Biochemist: A leucine on a target loop, surrounded by binder side chains, marks this site on Na(+)-translocating NADH-quinone reductase subunit B.

The target sequence is: MKISLTKLEKCVAIDKLIIHSLDLCLYQASVIIDGDEYFVCHDDGNFLRTHSLIDIQKYCRNLKVRERVLRQESAYDEMVGGPSKTESNAMEVPLKDHELY

The starting minibinder, 88 residues long, is: GPSMTREENSKLVIAIRFEFKGKYERSMREGVTEEGLEALRRIYRRLLAALAEVEMYEPPEDSEGLHLDILVAKSMMEAQIAKLEVMQ

In silico complex, binder last:
């Protein structure tokens, strides 16, 4: 499911903003609204993606969210010798949101 | 204090990450060599220098997408170098 940034800016409450670190050079955003996850897109339907955490946070700065996190897939699955589950262990880091509210 | 703006430093870190990604993907595709691995280690050290600079002159916490951005890149580069070292 996807939702435009313009529509999200009109939402009175969003439960969670998740910034995804997709690879070394790419960030994407999703939101949780009433238990459902929507990936953030532009009005043309293209996903919001940036090359820096600063840039994607700037795009999302006006969203009214209860919490903001950076989600990074565990680097452990890329490292040698560790057992891996088929499901990755994602790490979430709280983002500072006082300047963005 | 820092000689570059936050925006300028962010662009430098982006460039470092793209350079690393390109060489890493080449090593994964074409095989690991000691020369290729050392090139990746040099790029990683450039990221560490950028991190050290940010930590020395760190701006207010409320503007810190750059510091966390560098830490994310550092974590990924370390994992990718370790992966290539084992494949060697």
């Amino acid at each position: 499911m996807k939702i435009s940034l313009t529509k999200l800016e009109k939402c009175v409450a969003i439960d969670k903003l998740i910034i995804h670190s997709l690879d070394l050079c790419l960030y994407q955003a999703s939101v949780i609204i009433d238990g459902d996850e929507y990936f953030v897109c532009h009005d043309d339907g293209n996903f919001l993606r940036t090359h820096s955490l600063i840039d994607i946070q700037k795009y999302c700065r006006n969203l009214k969210v209860r919490e903001r996190v950076l989600r990074q897939e565990s680097a452990y699955d890329e490292m040698v010798g560790g057992p891996s589950k088929t499901e990755s262990n994602a790490m979430e880091v709280p983002l500072k949101d006082h300047e963005l509210y | 204090g820092p000689s570059m703006t936050r925006e300028e430093n962010s662009k430098l870190v982006i460039a470092i990450r793209f350079e690393f990604k390109g060489k890493y993907e080449r090593s994964m595709r074409e095989g690991v060599t000691e020369e290729g691995l050392e090139a990746l280690r040099r790029i990683y050290r450039r990221l560490l220098a950028a991190l050290a600079e940010v930590e020395m002159y760190e701006p207010p916490e409320d503007s810190e997408g750059l510091h966390l951005d560098i830490l994310v890149a550092k974590s990924m580069m370390e994992a990718q170098i370790a992966k290539l070292e084992v494949m060697q």

How do they meet?

Structural biologist: Binder helices 1 and 3 flank that leucine, target L24, and also reach the target's H51 to I54 stretch. All structures and binding outcomes here are computed predictions, not measurements. Each trial is compared with the parent, the best design so far.

Biochemist: What does G22->A do in binder helix 1?

Structural biologist: Predicted binding is about the same, so the parent stays. Neither residue makes a lasting target contact, although binder I14 loses its packing against target H51. Alanine generally suits a helix better than glycine, but no benefit shows here.

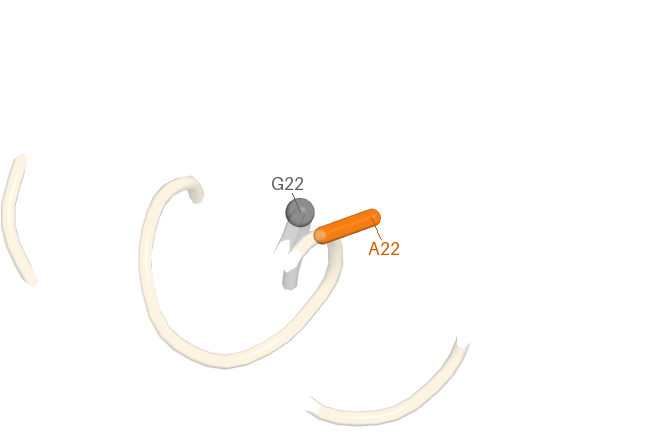
Binder G22->A, with the old side chain gray and the new one orange; target residues, blue in close-ups, are too distant to appear. In every panel, a dashed line is a polar contact in that particular model; only those that persist from model to model count as bonds in the text.

Biochemist: And F18->Q, in the same helix?

Structural biologist: That is a poorer predicted binder. The parent's ring lies against target C25 and H51, while the variant has no reliable placement. Flexible, polar glutamine probably replaces that broad aromatic surface badly.

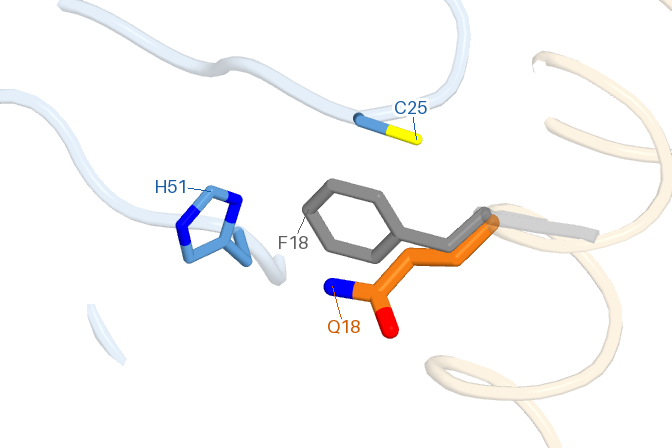
Binder F18->Q beside target C25 and H51.

Biochemist: What about L66->A in helix 3?

Structural biologist: It brings a predicted loss. Binder L66 rests against I54 on a target helix. Alanine may be too short to cover that hydrophobic side chain, though the variant's position is uncertain.

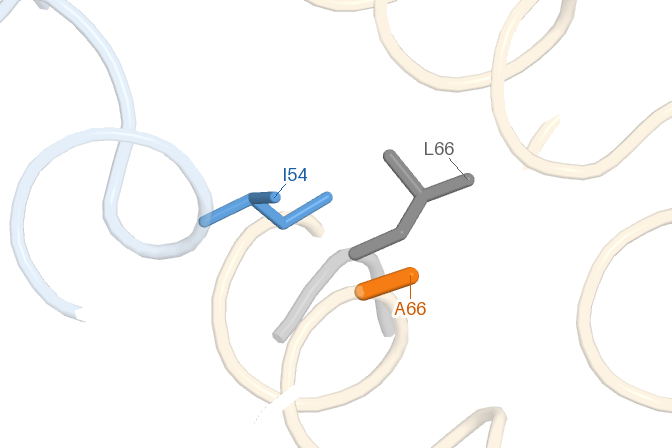
Binder L66->A with target I54.

Biochemist: How does A73->R fare, further along helix 3?

Structural biologist: The variant is a poorer predicted binder. A73 only grazes target L24, and no dependable complex emerges with arginine. A light contact need not mean spare room: a long, charged side chain may crowd the target loop.

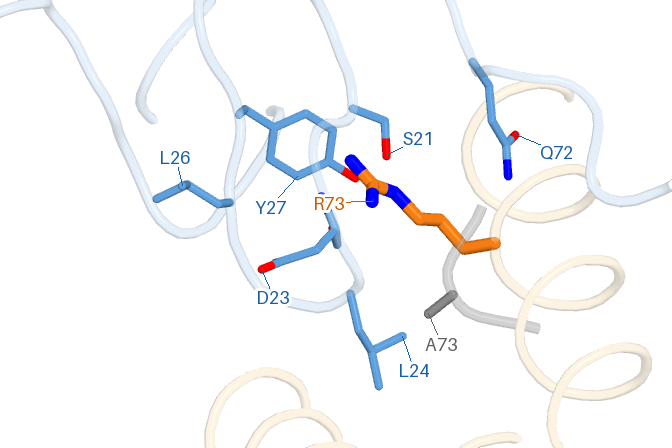
Binder A73->R laid onto the parent's pose, near target D23, L24, Y27 and Q72.

Biochemist: And M77->L, a turn beyond it?

Structural biologist: This is a predicted loss. M77 leans on target L24, but the leucine variant cannot be placed with confidence. Both side chains are hydrophobic, so methionine's unbranched, flexible shape may be what fits.

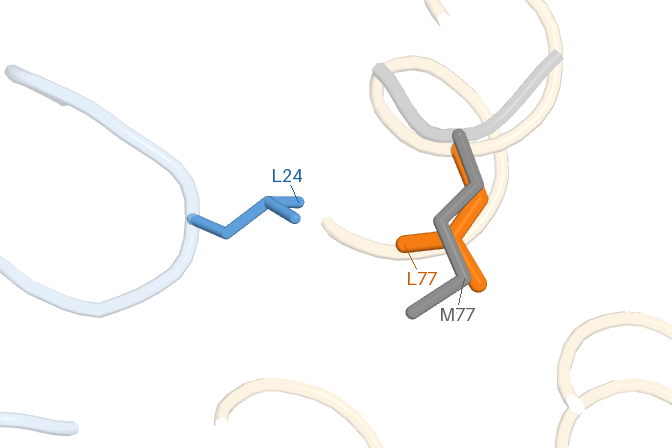
Binder M77->L next to target L24.

Biochemist: Back in helix 1, what happens with K21->Y?

Structural biologist: There is a large predicted loss. K21 forms a salt bridge with target D23 and packs against C25. Tyrosine's contacts are unresolved, but it lacks the positive charge that complements aspartate, a likely cause.

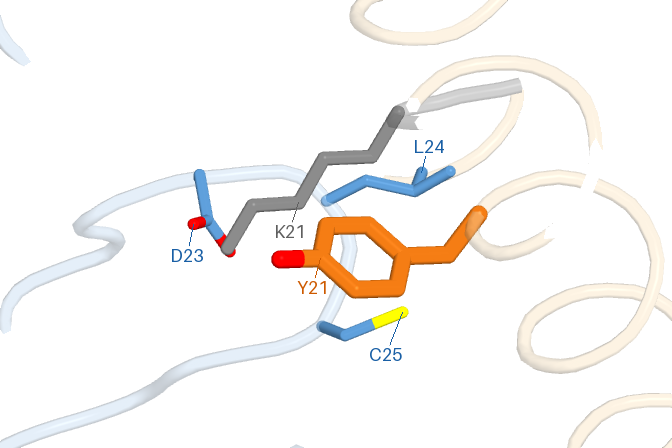
Binder K21->Y with target D23, L24 and C25.

Biochemist: What comes of R17->F, a turn earlier?

Structural biologist: It makes a far poorer predicted binder. R17 hydrogen bonds to the backbone of target L24 and H51 while also lying against L24, tying two loops to the binder. Phenylalanine's ring cannot donate those bonds, which may explain why no convincing arrangement appears.

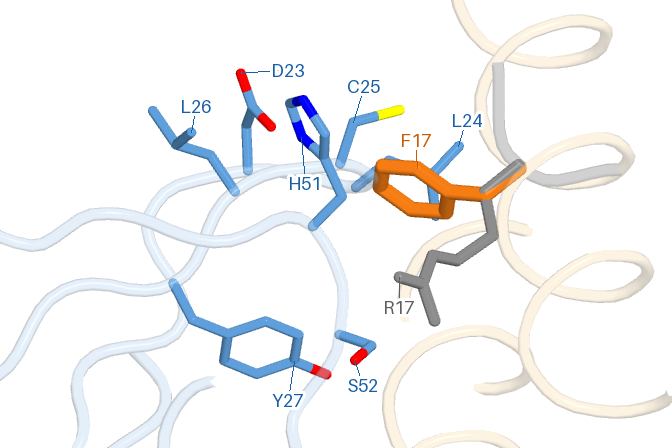
Binder R17->F overlaid on the parent's pose, with target L24, C25, H51 and their neighbours.

Biochemist: And E61->D, at the start of helix 3?

Structural biologist: The prediction is essentially unchanged, and the substitution is not kept. E61 brushes target K96, whereas the shorter aspartate has no consistent partner. Binder I14 also leaves target H51, suggesting that neither contact matters much in this parent.

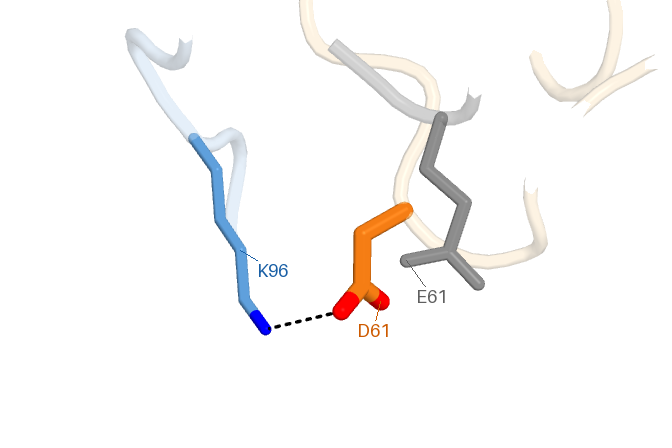
Binder E61->D with target K96.

Biochemist: How about F20->K in helix 1?

Structural biologist: The predicted loss is large. F20 helps cover target L24, and the lysine variant has no trustworthy pose. Putting a charge where a ring meets a hydrophobic side chain is plausibly costly.

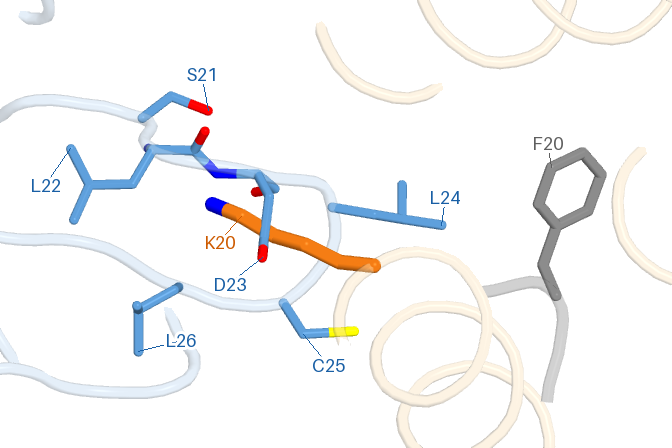
Binder F20->K placed on the parent's pose, alongside target S21 through L26.

Biochemist: What does the D69->L trial show in helix 3?

Structural biologist: A much poorer predicted binder results. D69 hydrogen bonds to target Y27 and the backbone of L53, and packs against both and S52. The variant's geometry is uncertain, but leucine's side chain can form neither bond. This spot appears to need an acceptor despite its hydrophobic neighbour.

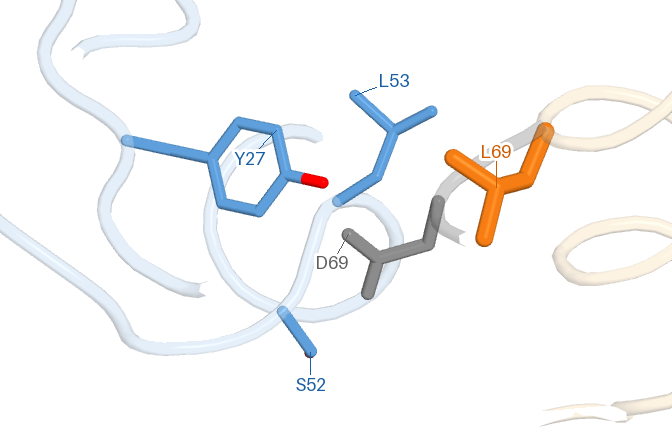
Binder D69->L among target Y27, S52 and L53.

Biochemist: And F18->E in helix 1?

Structural biologist: That gives a large predicted loss, with no reliable complex to inspect. Like glutamine, glutamate removes the ring that meets target C25 and H51. Its heavier penalty may reflect the added cost of partly burying a charge.

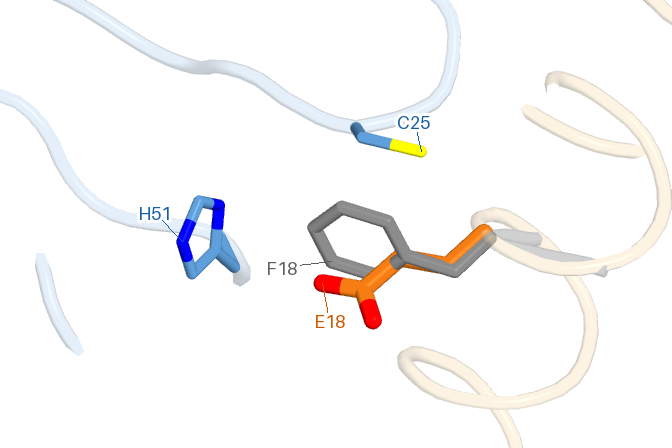
Binder F18->E superimposed on the parent's pose, with target C25 and H51.

Biochemist: What about D62->P, early in helix 3?

Structural biologist: Predicted binding holds level, leaving the starting design as parent. Neither residue steadily touches the target. Proline is often tolerated in a helix's first turn, which may apply here.

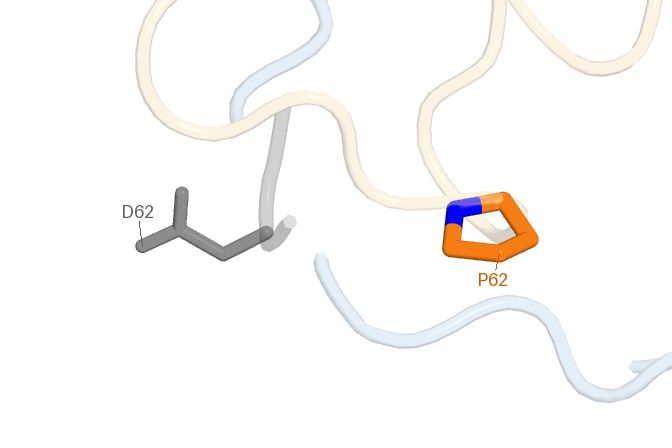
Binder D62->P, with the old binder laid onto the new pose and no target residue near enough to draw.

Biochemist: How does G65->L fare in that helix?

Structural biologist: It is a far better predicted binder and becomes the parent. Glycine scarcely reaches target L53, I54 and Q57, whereas leucine packs against all three and Y101. It probably fills a gap over a largely hydrophobic patch, and may also steady the helix. Elsewhere, binder M76 gains contact with target S21 and binder A82 with target M79, while binder I14 loses target H51.

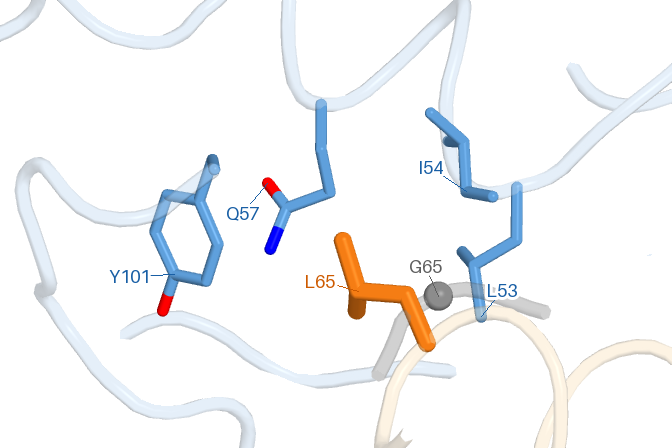
Binder G65->L with target L53, I54, Q57 and Y101.

Biochemist: On that parent, what does K83->F do, late in helix 3?

Structural biologist: It makes no appreciable predicted difference, so K83 stays. Lysine lies against target E78, while phenylalanine meets M79 and V80 instead. Binder L65, M76 and A82 lose their respective contacts with target Y101, S21 and M79, so the new packing may merely offset the old.

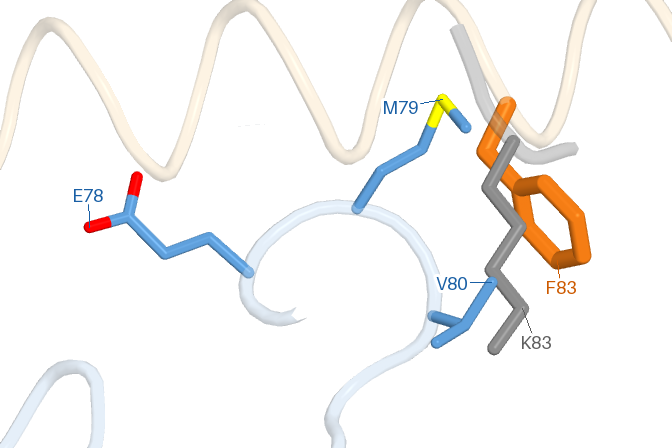
Binder K83->F near target E78, M79 and V80.

Biochemist: And F18->Q in helix 1, with L65 present?

Structural biologist: It is again a predicted loss. Glutamine keeps the contact with target C25 but loses H51, although binder I14 now reaches that histidine. This supports the inference that the ring is useful because it spans both target residues.

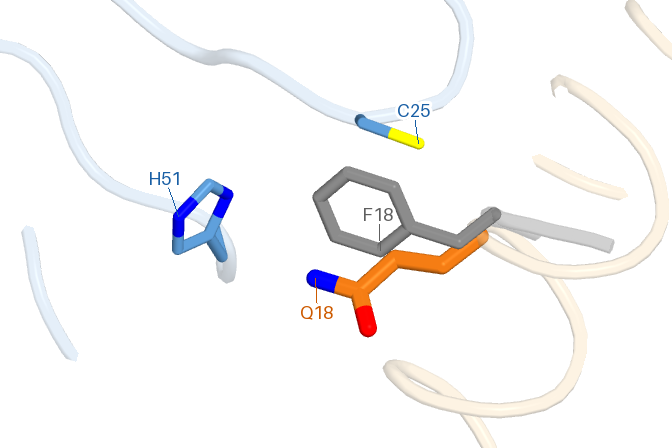
Binder F18->Q shown with target C25 and H51.

Biochemist: What happens with P60->T, in the loop before helix 3?

Structural biologist: It yields a predicted gain and is carried forward with L65. Proline has no persistent target contact, and threonine only skims Y101, so direct contact explains little. Binder E61 now packs against target H98 and Y101, and binder R6 against target I54. Meanwhile, binder L65 loses target Y101 and binder M76 loses target S21. Freeing the backbone from proline's ring may let the start of the helix settle differently.

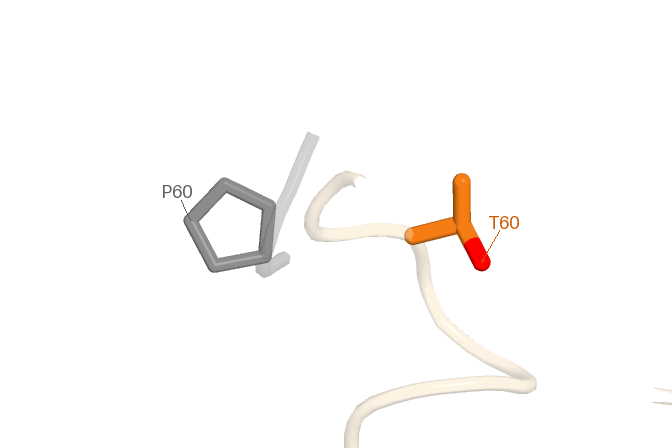
Binder P60->T, with the old binder overlaid on the new pose and no target residue within drawing range.

Biochemist: And L68->F in helix 3?

Structural biologist: That variant is a far poorer predicted binder, so the parent stands. L68 sits against target L53, and phenylalanine leaves the binding arrangement in doubt. Its larger, rigid ring may not fit the space.

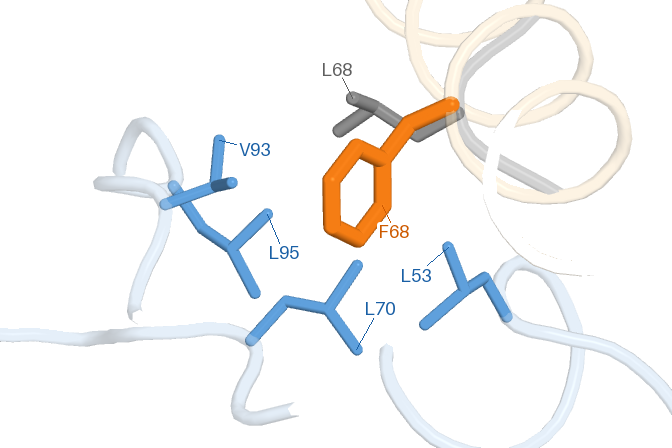
Binder L68->F laid onto the parent's pose, among target L53, L70, V93 and L95.

Biochemist: Which design comes out best overall?

Structural biologist: The one carrying G65->L and P60->T. It is a far better predicted binder than the start, with a confidently modelled interface.

Its sequence is: GPSMTREENSKLVIAIRFEFKGKYERSMREGVTEEGLEALRRIYRRLLAALAEVEMYEPTEDSELLHLDILVAKSMMEAQIAKLEVMQ

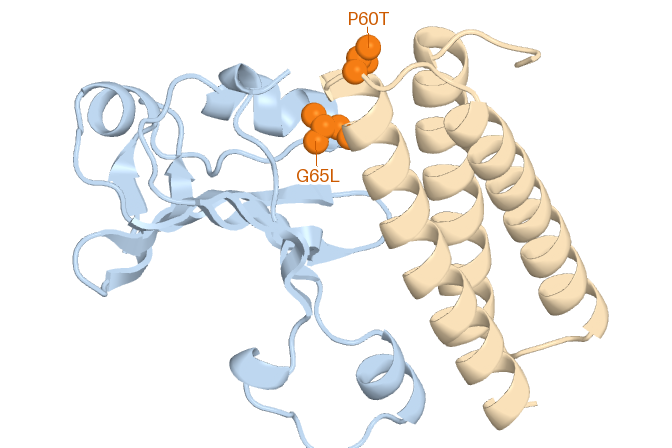
The whole final complex, with the target pale blue, the binder pale orange and side chains that differ from the start as orange spheres.

Biochemist: So what does this target want from a binder?

Structural biologist: The predictions favor fitted hydrophobic packing around a few polar anchors. On the binder, F20 and M77 cover target L24, and the F18 ring spans target C25 and H51. Leucines at binder positions 65 and 68 suit the target helix around L53, and leucine is preferred to alanine at 66, at least in the starting design. Threonine is favored over proline at 60, probably for an indirect reason.

The anchors are binder R17, donating hydrogen bonds to the target backbone, K21, pairing with target D23, and D69, bonding to target Y27 and the L53 backbone.

The predictions argue against replacing those anchors with hydrophobic or aromatic side chains, putting polar or charged groups in place of the rings at 18 and 20, adding bulk at 68 or 73, or swapping methionine for branched leucine at 77. The substitutions tried at binder positions 22, 61, 62 and 83 make little predicted difference.